# Design review of a minibinder against a bacterial mRNA interferase

The target was a bacterial mRNA interferase, a type of enzyme that cleaves messenger RNA.

Target sequence: MNRGDVYWVNLDPTTGSEINKLRPCVLVGATPINQARRTVVVVPLSTSATARPPITISVSCLGKQVTAVCDQIRTVDKSRLKNVAGSLSDKDLNALDDGLRQILCL

The site combined strands and neighboring loops, presenting both hydrophobic and basic side chains to an 85-residue helical minibinder.

Starting binder sequence: SAYAERILRQFARNRNAIAELLGEIPPGLADEAREIIRQLDRILRRGISPRYTREQLEDLKESAEDMLSTARVRAAEARARRANQ

In silico complex, binder last:
């Protein structure tokens, strides 16, 4: 589970017979922390959102341009991570980092 | 309503396109694809329950679109590997 990897994540804690919120999400936490803890920090990707940096950042993943929704950064339990979907390039991960720094006032 | 008709057509198109790729993608991805298909099929058979918000329906549409895009890339990679062997 490396920083910049993209996983399919079940974001809806109330699953079963209802609609599951299965979304591609990029891991943004440090790799050693991802390995050591029960939870990981993710930013969801969207195909419908328009990129408006720094809040939403255009990245290449899933065979197309998608939008990382930085203001929806959250923790999720590792059990909600399903299959790997891909990974971000270094360029896109750097752009995402810049967006996160700005919205978090770092 | 016009929205309901439009989104059900999108669900049906995406559901069918994903299903056509199930045999060409890795088993792990196919499991997630089948889960999305199951949810789409439930709605297509029963209609849109009044308890679903527009946001939930748009989220499912986006999940289906993302899965279809991923499945297409993985299927194309598998075809390329076969052609090179």

In the starting complex, binder helix 2 ran past target N83, L22, N20 and I19, while helix 3 faced target K21, R23, W8 and the loops around T47 and L62. All structures and outcomes here were predicted computationally, and binding was never measured.

Each step mutated the incumbent, the best design up to that point. Residues below belong to the binder unless marked as the target's.

Step 1. L29D replaced a leucine in the loop before helix 2 that only grazed target W8 and N83. The variant outperformed the starting design in silico and became the incumbent. D29 kept a faint contact with target N83, while E32 gained packing against target W8 and E35 against target L22. The leucine had probably buried little surface, so a water-friendly side chain may have suited the loop better.

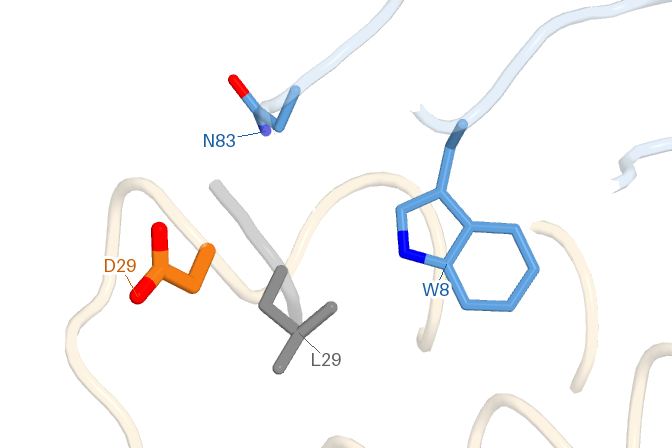
L29D is shown near target W8 and N83, with the old side chain gray, the new one orange and target residues blue. The close-ups each come from a single predicted structure, whose polar contacts are dashed; the discussion ignores those that don't recur across predictions.

Step 2. E55R reversed the charge of a helix 3 residue that had no persistent contact with the target. It was computed to be strongly unfavorable and was dropped. R55 found no partner either, and hydrogen bonds were lost from E62 to the backbone of target S48 and from S63 to target R23. Nothing at the mutated position explained so large an effect.

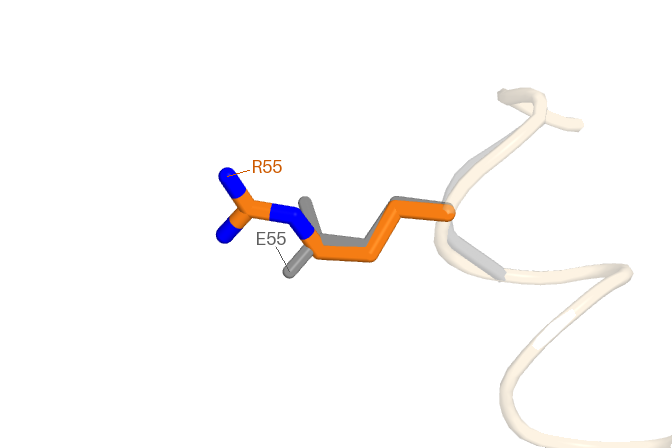
E55R is shown with the old binder overlaid on the new pose and no target residue near enough to draw.

Step 3. E32D + I37L altered helix 2, where E32 had rested against target W8, K82 and N83 and hydrogen-bonded to the last, while I37 had no lasting target contact. The pair was expected to help and was carried forward. D32 left target K82 but kept the other interactions, and I36 regained its starting contact with target L22. The shorter acid may have let the helix sit more snugly, although the two mutations were not tested separately.

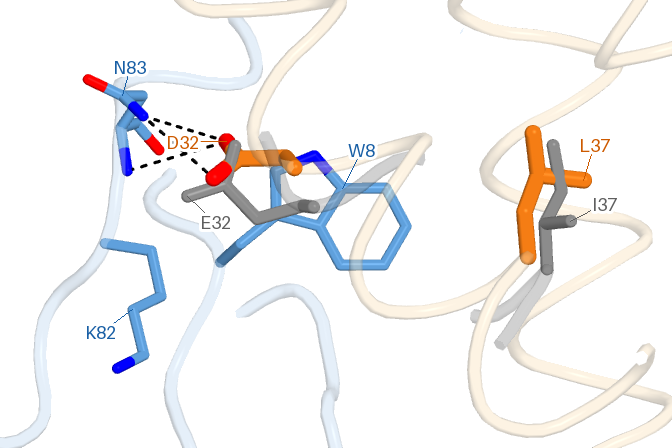
E32D + I37L is shown with target W8, K82 and N83.

Step 4. N16D turned an amide into an acid on helix 1, at a position that did not engage the target. The computed effect was about neutral, and the incumbent stayed. D16 also remained out of contact, and a hydrogen bond gained between E62 and target S46 brought no evident advantage.

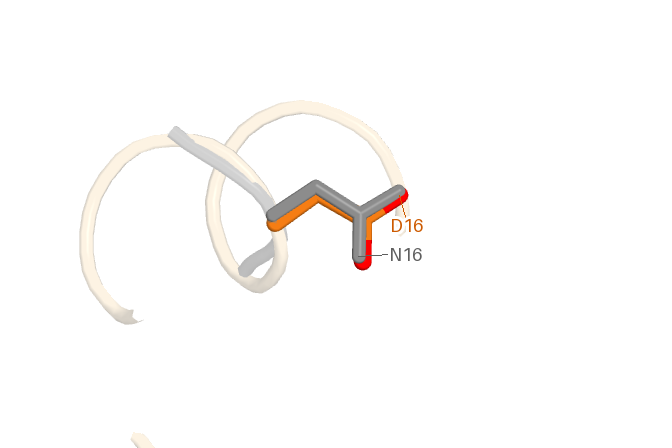
N16D is shown with no target residue close enough to draw.

Step 5. D29L + D32E restored the starting residues where D29 had brushed target V84 and D32 had packed against target W8 and hydrogen-bonded to target N83. The variant underperformed by a wide margin in silico and was discarded. L29 made only glancing contacts, and E32 held target N83 but leaned on target K82 instead of W8. Losing the tryptophan contact was a plausible cost.

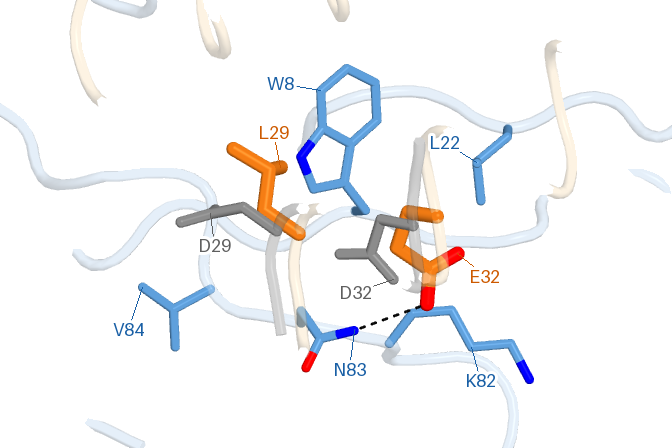
D29L + D32E is shown with target W8, L22, K82, N83 and V84.

Step 6. G28L + D32N + E65D changed a glycine whose backbone hydrogen-bonded to target N83, the aspartate against target W8 and N83, and a glutamate that skimmed target K64. The combination was expected to hurt badly and was not kept. The binder could not be placed reliably, leaving no new contacts to interpret. Loss of glycine's backbone freedom or of the charge at position 32 could have contributed.

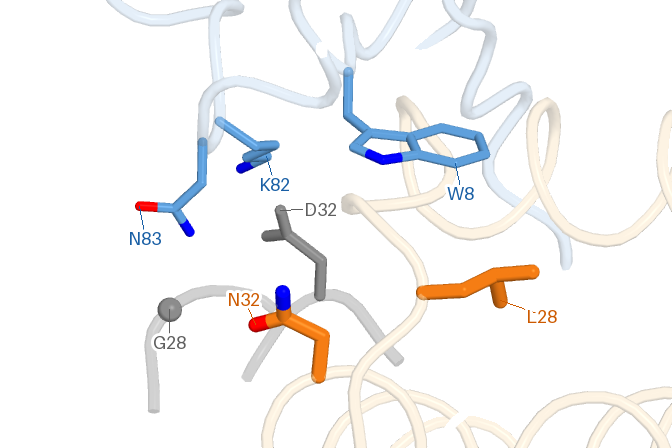
G28L and D32N are shown by target W8, K82 and N83, with the variant overlaid on the earlier design's pose.

Step 7. I36A + R74Q trimmed the isoleucine lying against target L22 and replaced an arginine that hydrogen-bonded to the backbone of target A85. The pair was computed to be highly unfavorable, so the incumbent stood. No dependable binding pose emerged. Alanine may have left a hydrophobic gap, or glutamine may have lacked arginine's reach.

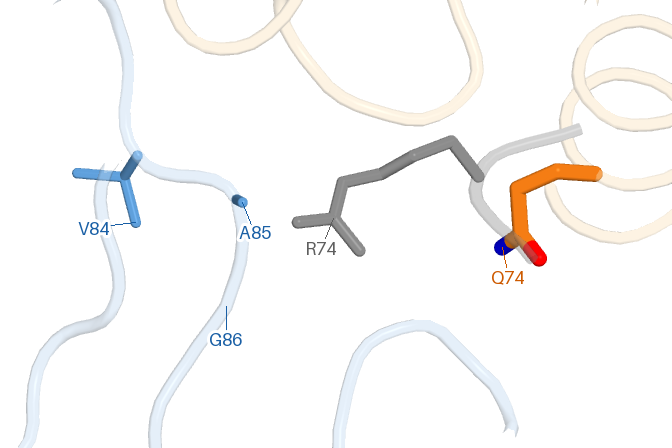
R74Q is shown by target V84, A85 and G86, with the variant overlaid on the earlier design's pose.

Step 8. A4N + P50R + E55R changed residues in helix 1, the loop before helix 3 and helix 3 itself, none in regular contact with the target. This variant far outperformed the incumbent in silico and replaced it. The new side chains also stayed off the target. Elsewhere, the backbones of D31 and D32 took over hydrogen bonding to target N83 from the D32 side chain, E35 packed against target L22, and R51 lost a salt bridge to target E18. These shifts did not clearly explain the gain. E55R had been strongly unfavorable alone in step 2, so either its companions outweighed it or its effect depended on the surrounding sequence.

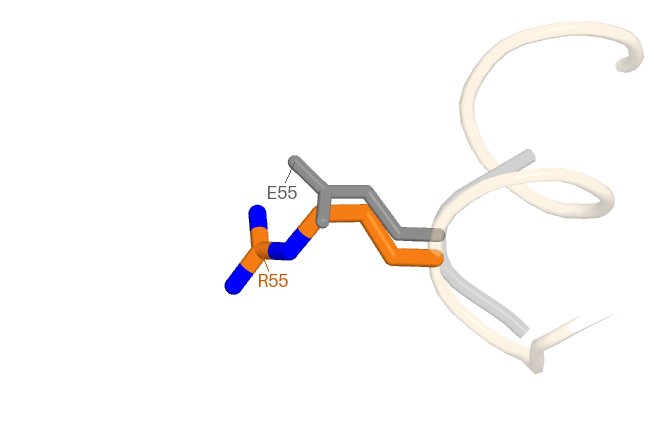
E55R is shown with no target residue within drawing range.

Step 9. D32M + Q56M put methionines in place of the aspartate beside target W8 and N83 and a helix 3 glutamine that grazed target I19. The change was expected to hurt considerably and was rejected. M32 spread across target W8, L22, K82 and N83, and M56 packed against target I19. However, hydrogen bonds disappeared from D31 to target N83, S63 to target R23 and T70 to target W8. The added hydrophobic contact apparently did not make up for the disturbed polar network.

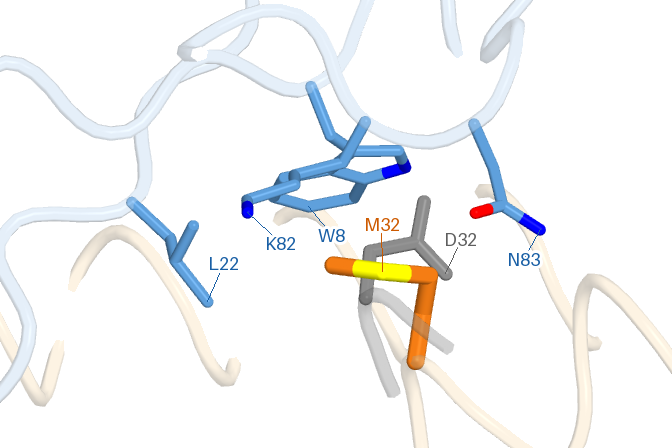
D32M is shown with target W8, L22, K82 and N83.

Step 10. D31R + D32E + Y52F changed both aspartates whose backbones bonded to target N83 and removed the hydroxyl from a loop tyrosine lying on target I19. In silico the variant underperformed severely, and the incumbent remained. R31 and E32 hydrogen-bonded to target N83 through their side chains, and F52 packed against target E18 and I19. On helix 3, E62 lost hydrogen bonds to target T47 and S48, as did S63 to target R23, suggesting that the binder had shifted as a whole.

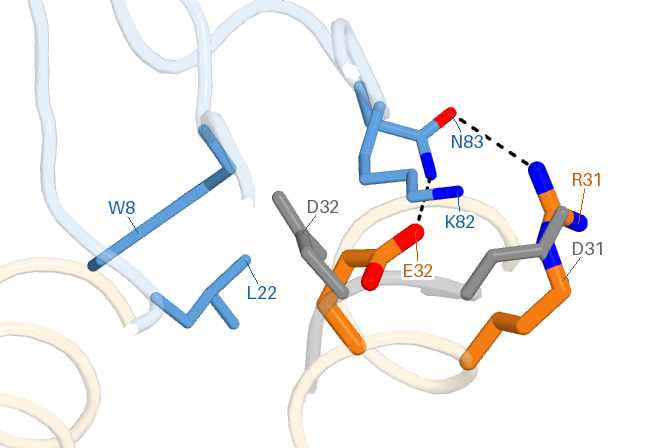
D31R and D32E are shown with target W8, L22, K82 and N83.

Step 11. A30T + I36Y + R74Y replaced an alanine that lightly touched target N83, the isoleucine on target L22 and the arginine now bonded to the backbone of target V84. The set was computed to be very unfavorable and was abandoned. The prediction gave no trustworthy placement. Tyrosine may have been too bulky at position 36 or a poor substitute for arginine at 74, but neither was isolated.

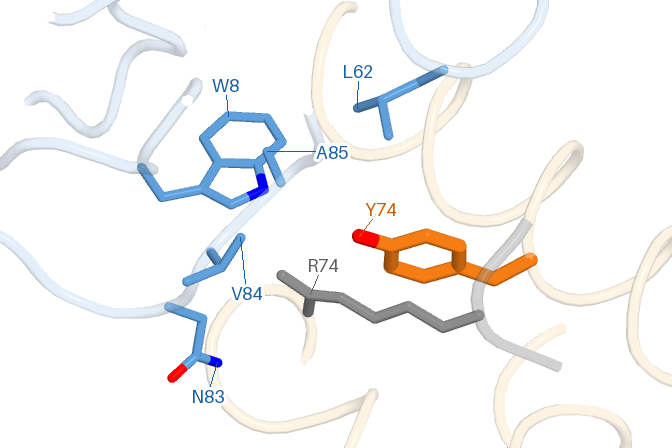
R74Y is shown with target W8, L62, N83, V84 and A85.

Step 12. S69W enlarged a helix 3 serine that sat against target L62 and K64 and hydrogen-bonded to the lysine. The mutation was expected to hurt substantially and was not adopted. W69 reached further, adding target T47 and C61, but E62 lost its hydrogen bonds to target T47 and D59 its salt bridge to target K21. The large ring probably crowded the target loop that E62 had been holding.

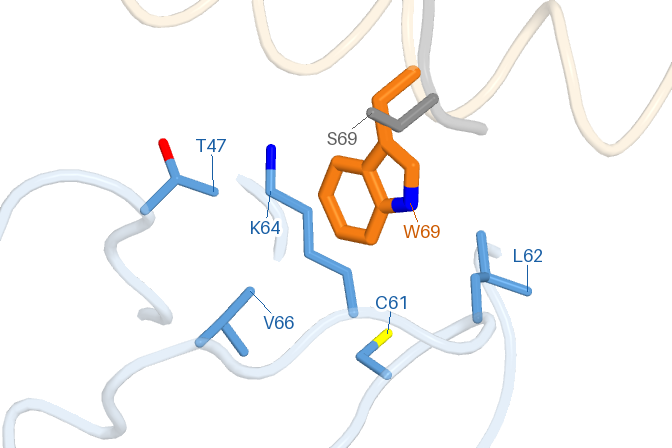
S69W is shown with target T47, C61, L62, K64 and V66.

Step 13. D29L + D32E was tried on the newer incumbent, in which D29 brushed target N83 and D32 lay against target W8 and N83. It again underperformed heavily in silico and was dropped. L29 remained peripheral, E32 traded target W8 for K82, and the backbone bonds from positions 31 and 32 to target N83 vanished. Agreement with step 5 suggested that the preference for the aspartate pair held across both backgrounds.

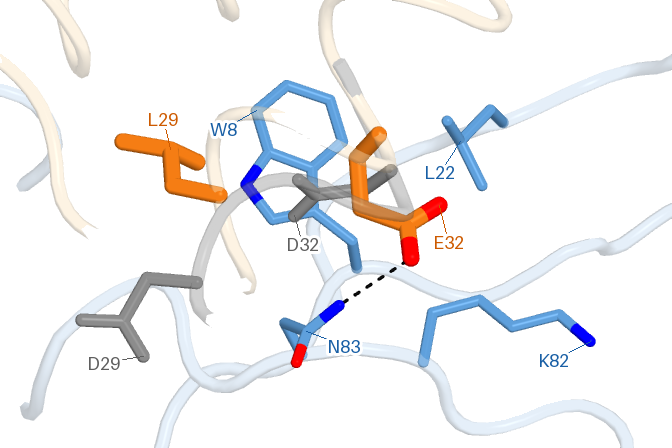
D29L + D32E is shown with target W8, L22, K82 and N83.

Step 14. A30N + D59Y changed the alanine skirting target N83 and the helix 3 aspartate that formed a salt bridge with target K21. The computed effect was sharply unfavorable, leaving the incumbent in place. The binder's position became too uncertain to read contacts. Tyrosine could not have supplied the negative charge facing the lysine, a likely cost, though A30N may have shared the blame.

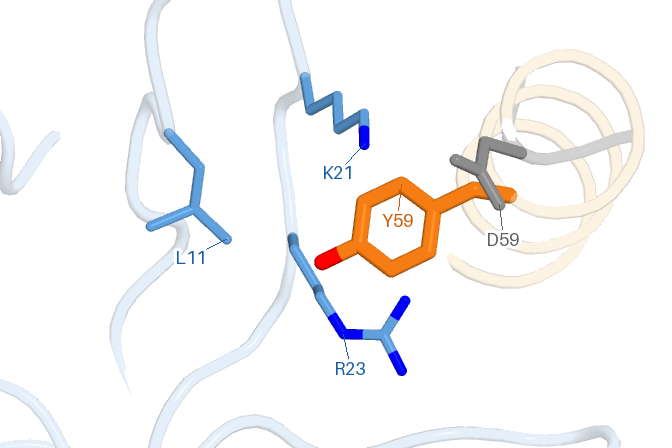
D59Y is shown with target L11, K21 and R23.

Step 15. L57I + R74K made conservative swaps on helix 3, where L57 grazed target I19 and R74 bonded to the backbone of target V84. The variant underperformed in silico, plainly though not drastically, and was not retained. I57 behaved much like the leucine, whereas K74 lost the hydrogen bond and only skimmed target V84 and A85. Bonding to target N83 also moved from the D31 and D32 backbones to the D32 side chain. Arginine's length and hydrogen-bonding geometry may have mattered beyond its charge.

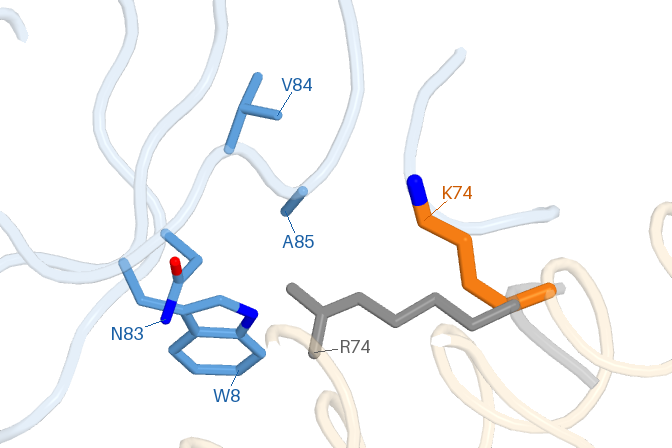
R74K is shown with target W8, N83, V84 and A85.

Step 16. D31R + D32E + V73D replaced the aspartates at target N83 along with a helix 3 valine that lightly touched target L62 and G63. Together they were expected to hurt greatly, and none was kept. D73 packed against target G63 and E32 against target W8, K82 and N83, but neither R31 nor E32 hydrogen-bonded to that asparagine. Links from D59 to target K21, E62 to target S48 and S63 to target R23 also broke. The resemblance to step 10 pointed toward the shared mutations without proving them responsible.

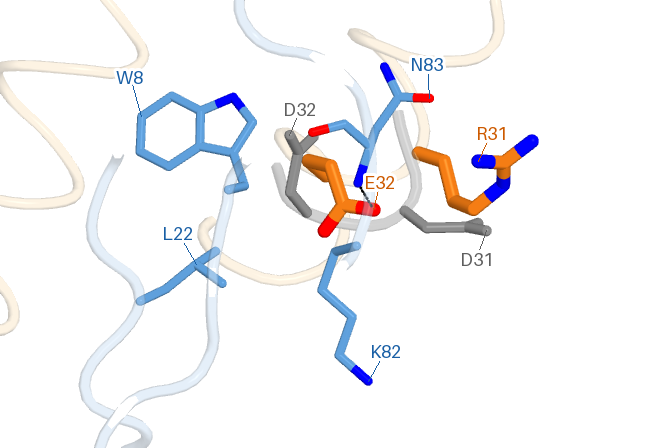
D31R and D32E are shown beside target W8, L22, K82 and N83.

Step 17. E62Y + D66M replaced the helix 3 acids that formed salt bridges with target R23. E62 had also hydrogen-bonded to target S46, T47 and S48, and D66 had paired with target K64. The variant was computed to be far less favorable and was discarded. Y62 packed against target P24, L45, T47, K64 and V66, and M66 against target W8, P24 and L62, but neither kept the polar interactions. This basic patch seemed to need complementary charge more than hydrophobic cover.

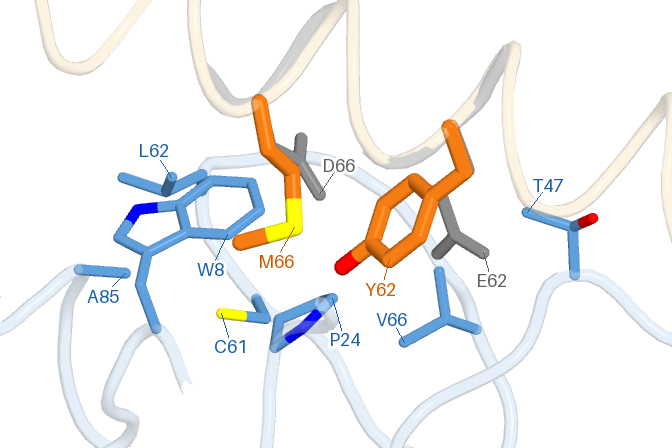
E62Y + D66M is shown with target residues including W8, P24, T47, L62 and V66, with the old binder overlaid on the new pose.

Step 18. D32F + S63L placed hydrophobic side chains where D32 met target W8 and N83 and where S63 hydrogen-bonded to target R23 and the backbone of target L22. The pair greatly underperformed in silico and was rejected. No reliable complex was predicted. Leucine could not have made the serine's side-chain hydrogen bonds, and either larger residue may have crowded the interface.

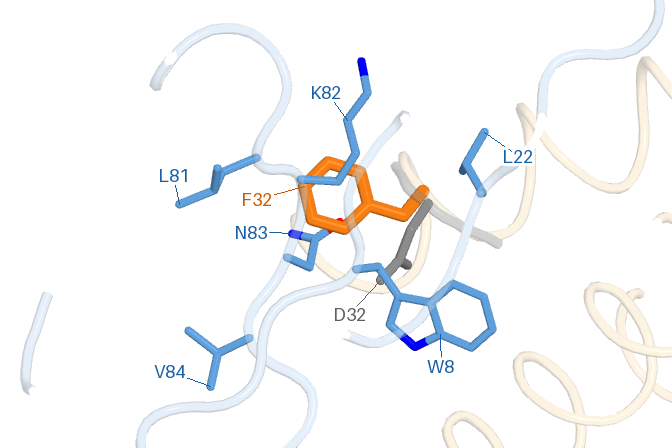
D32F is shown by target W8, L22, L81, K82, N83 and V84, with the variant overlaid on the earlier design's pose.

The best design was the incumbent from step 8, which carried A4N + L29D + E32D + I37L + P50R + E55R. It far outperformed the starting design in silico, and its interface was predicted with confidence.

Final binder sequence: SAYNERILRQFARNRNAIAELLGEIPPGDADDAREILRQLDRILRRGISRRYTRRQLEDLKESAEDMLSTARVRAAEARARRANQ

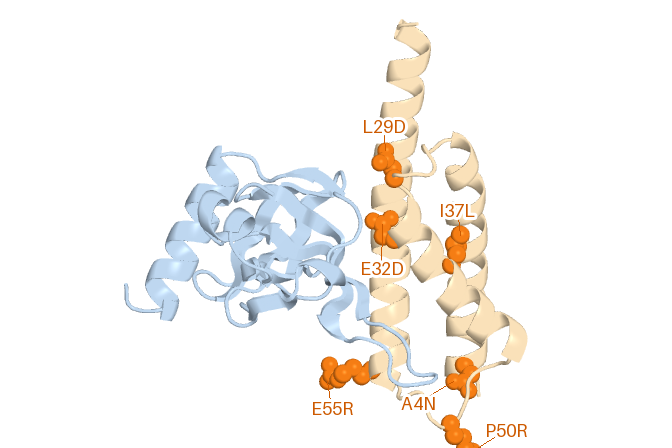
The final complex is shown with the target pale blue, the binder pale orange and the side chains that differ from the start as orange spheres.

The predictions favored a binder that met the target's basic residues with acids on helix 3: D59 at target K21, E62 at target R23 and S46 through S48, and D66 at target R23 and K64. Small hydroxyl side chains fitted alongside them at positions 63, 69 and 70, although only position 69 was tested alone. Arginine at 74 reached the target backbone, and every variant replacing it underperformed, always in the company of other mutations.

Around the start of helix 2, the favored arrangement had aspartates at 29 and 32, with D32 against target W8 and the backbones of G28, D31 and D32 bonded to target N83. Hydrophobic packing came from I36 on target L22, M67 on target W8, and I43, Y52 and L60 on target I19, though most of these positions were never varied.

The predictions argued against variants with longer or hydrophobic residues at 32, bulky replacements for the interface serines, or hydrophobic substitutes for the acids at 59, 62 and 66. Extra packing repeatedly failed to compensate for lost hydrogen bonds and salt bridges. Positions outside the interface could not be assumed neutral, since mutations there produced large computed effects in both directions.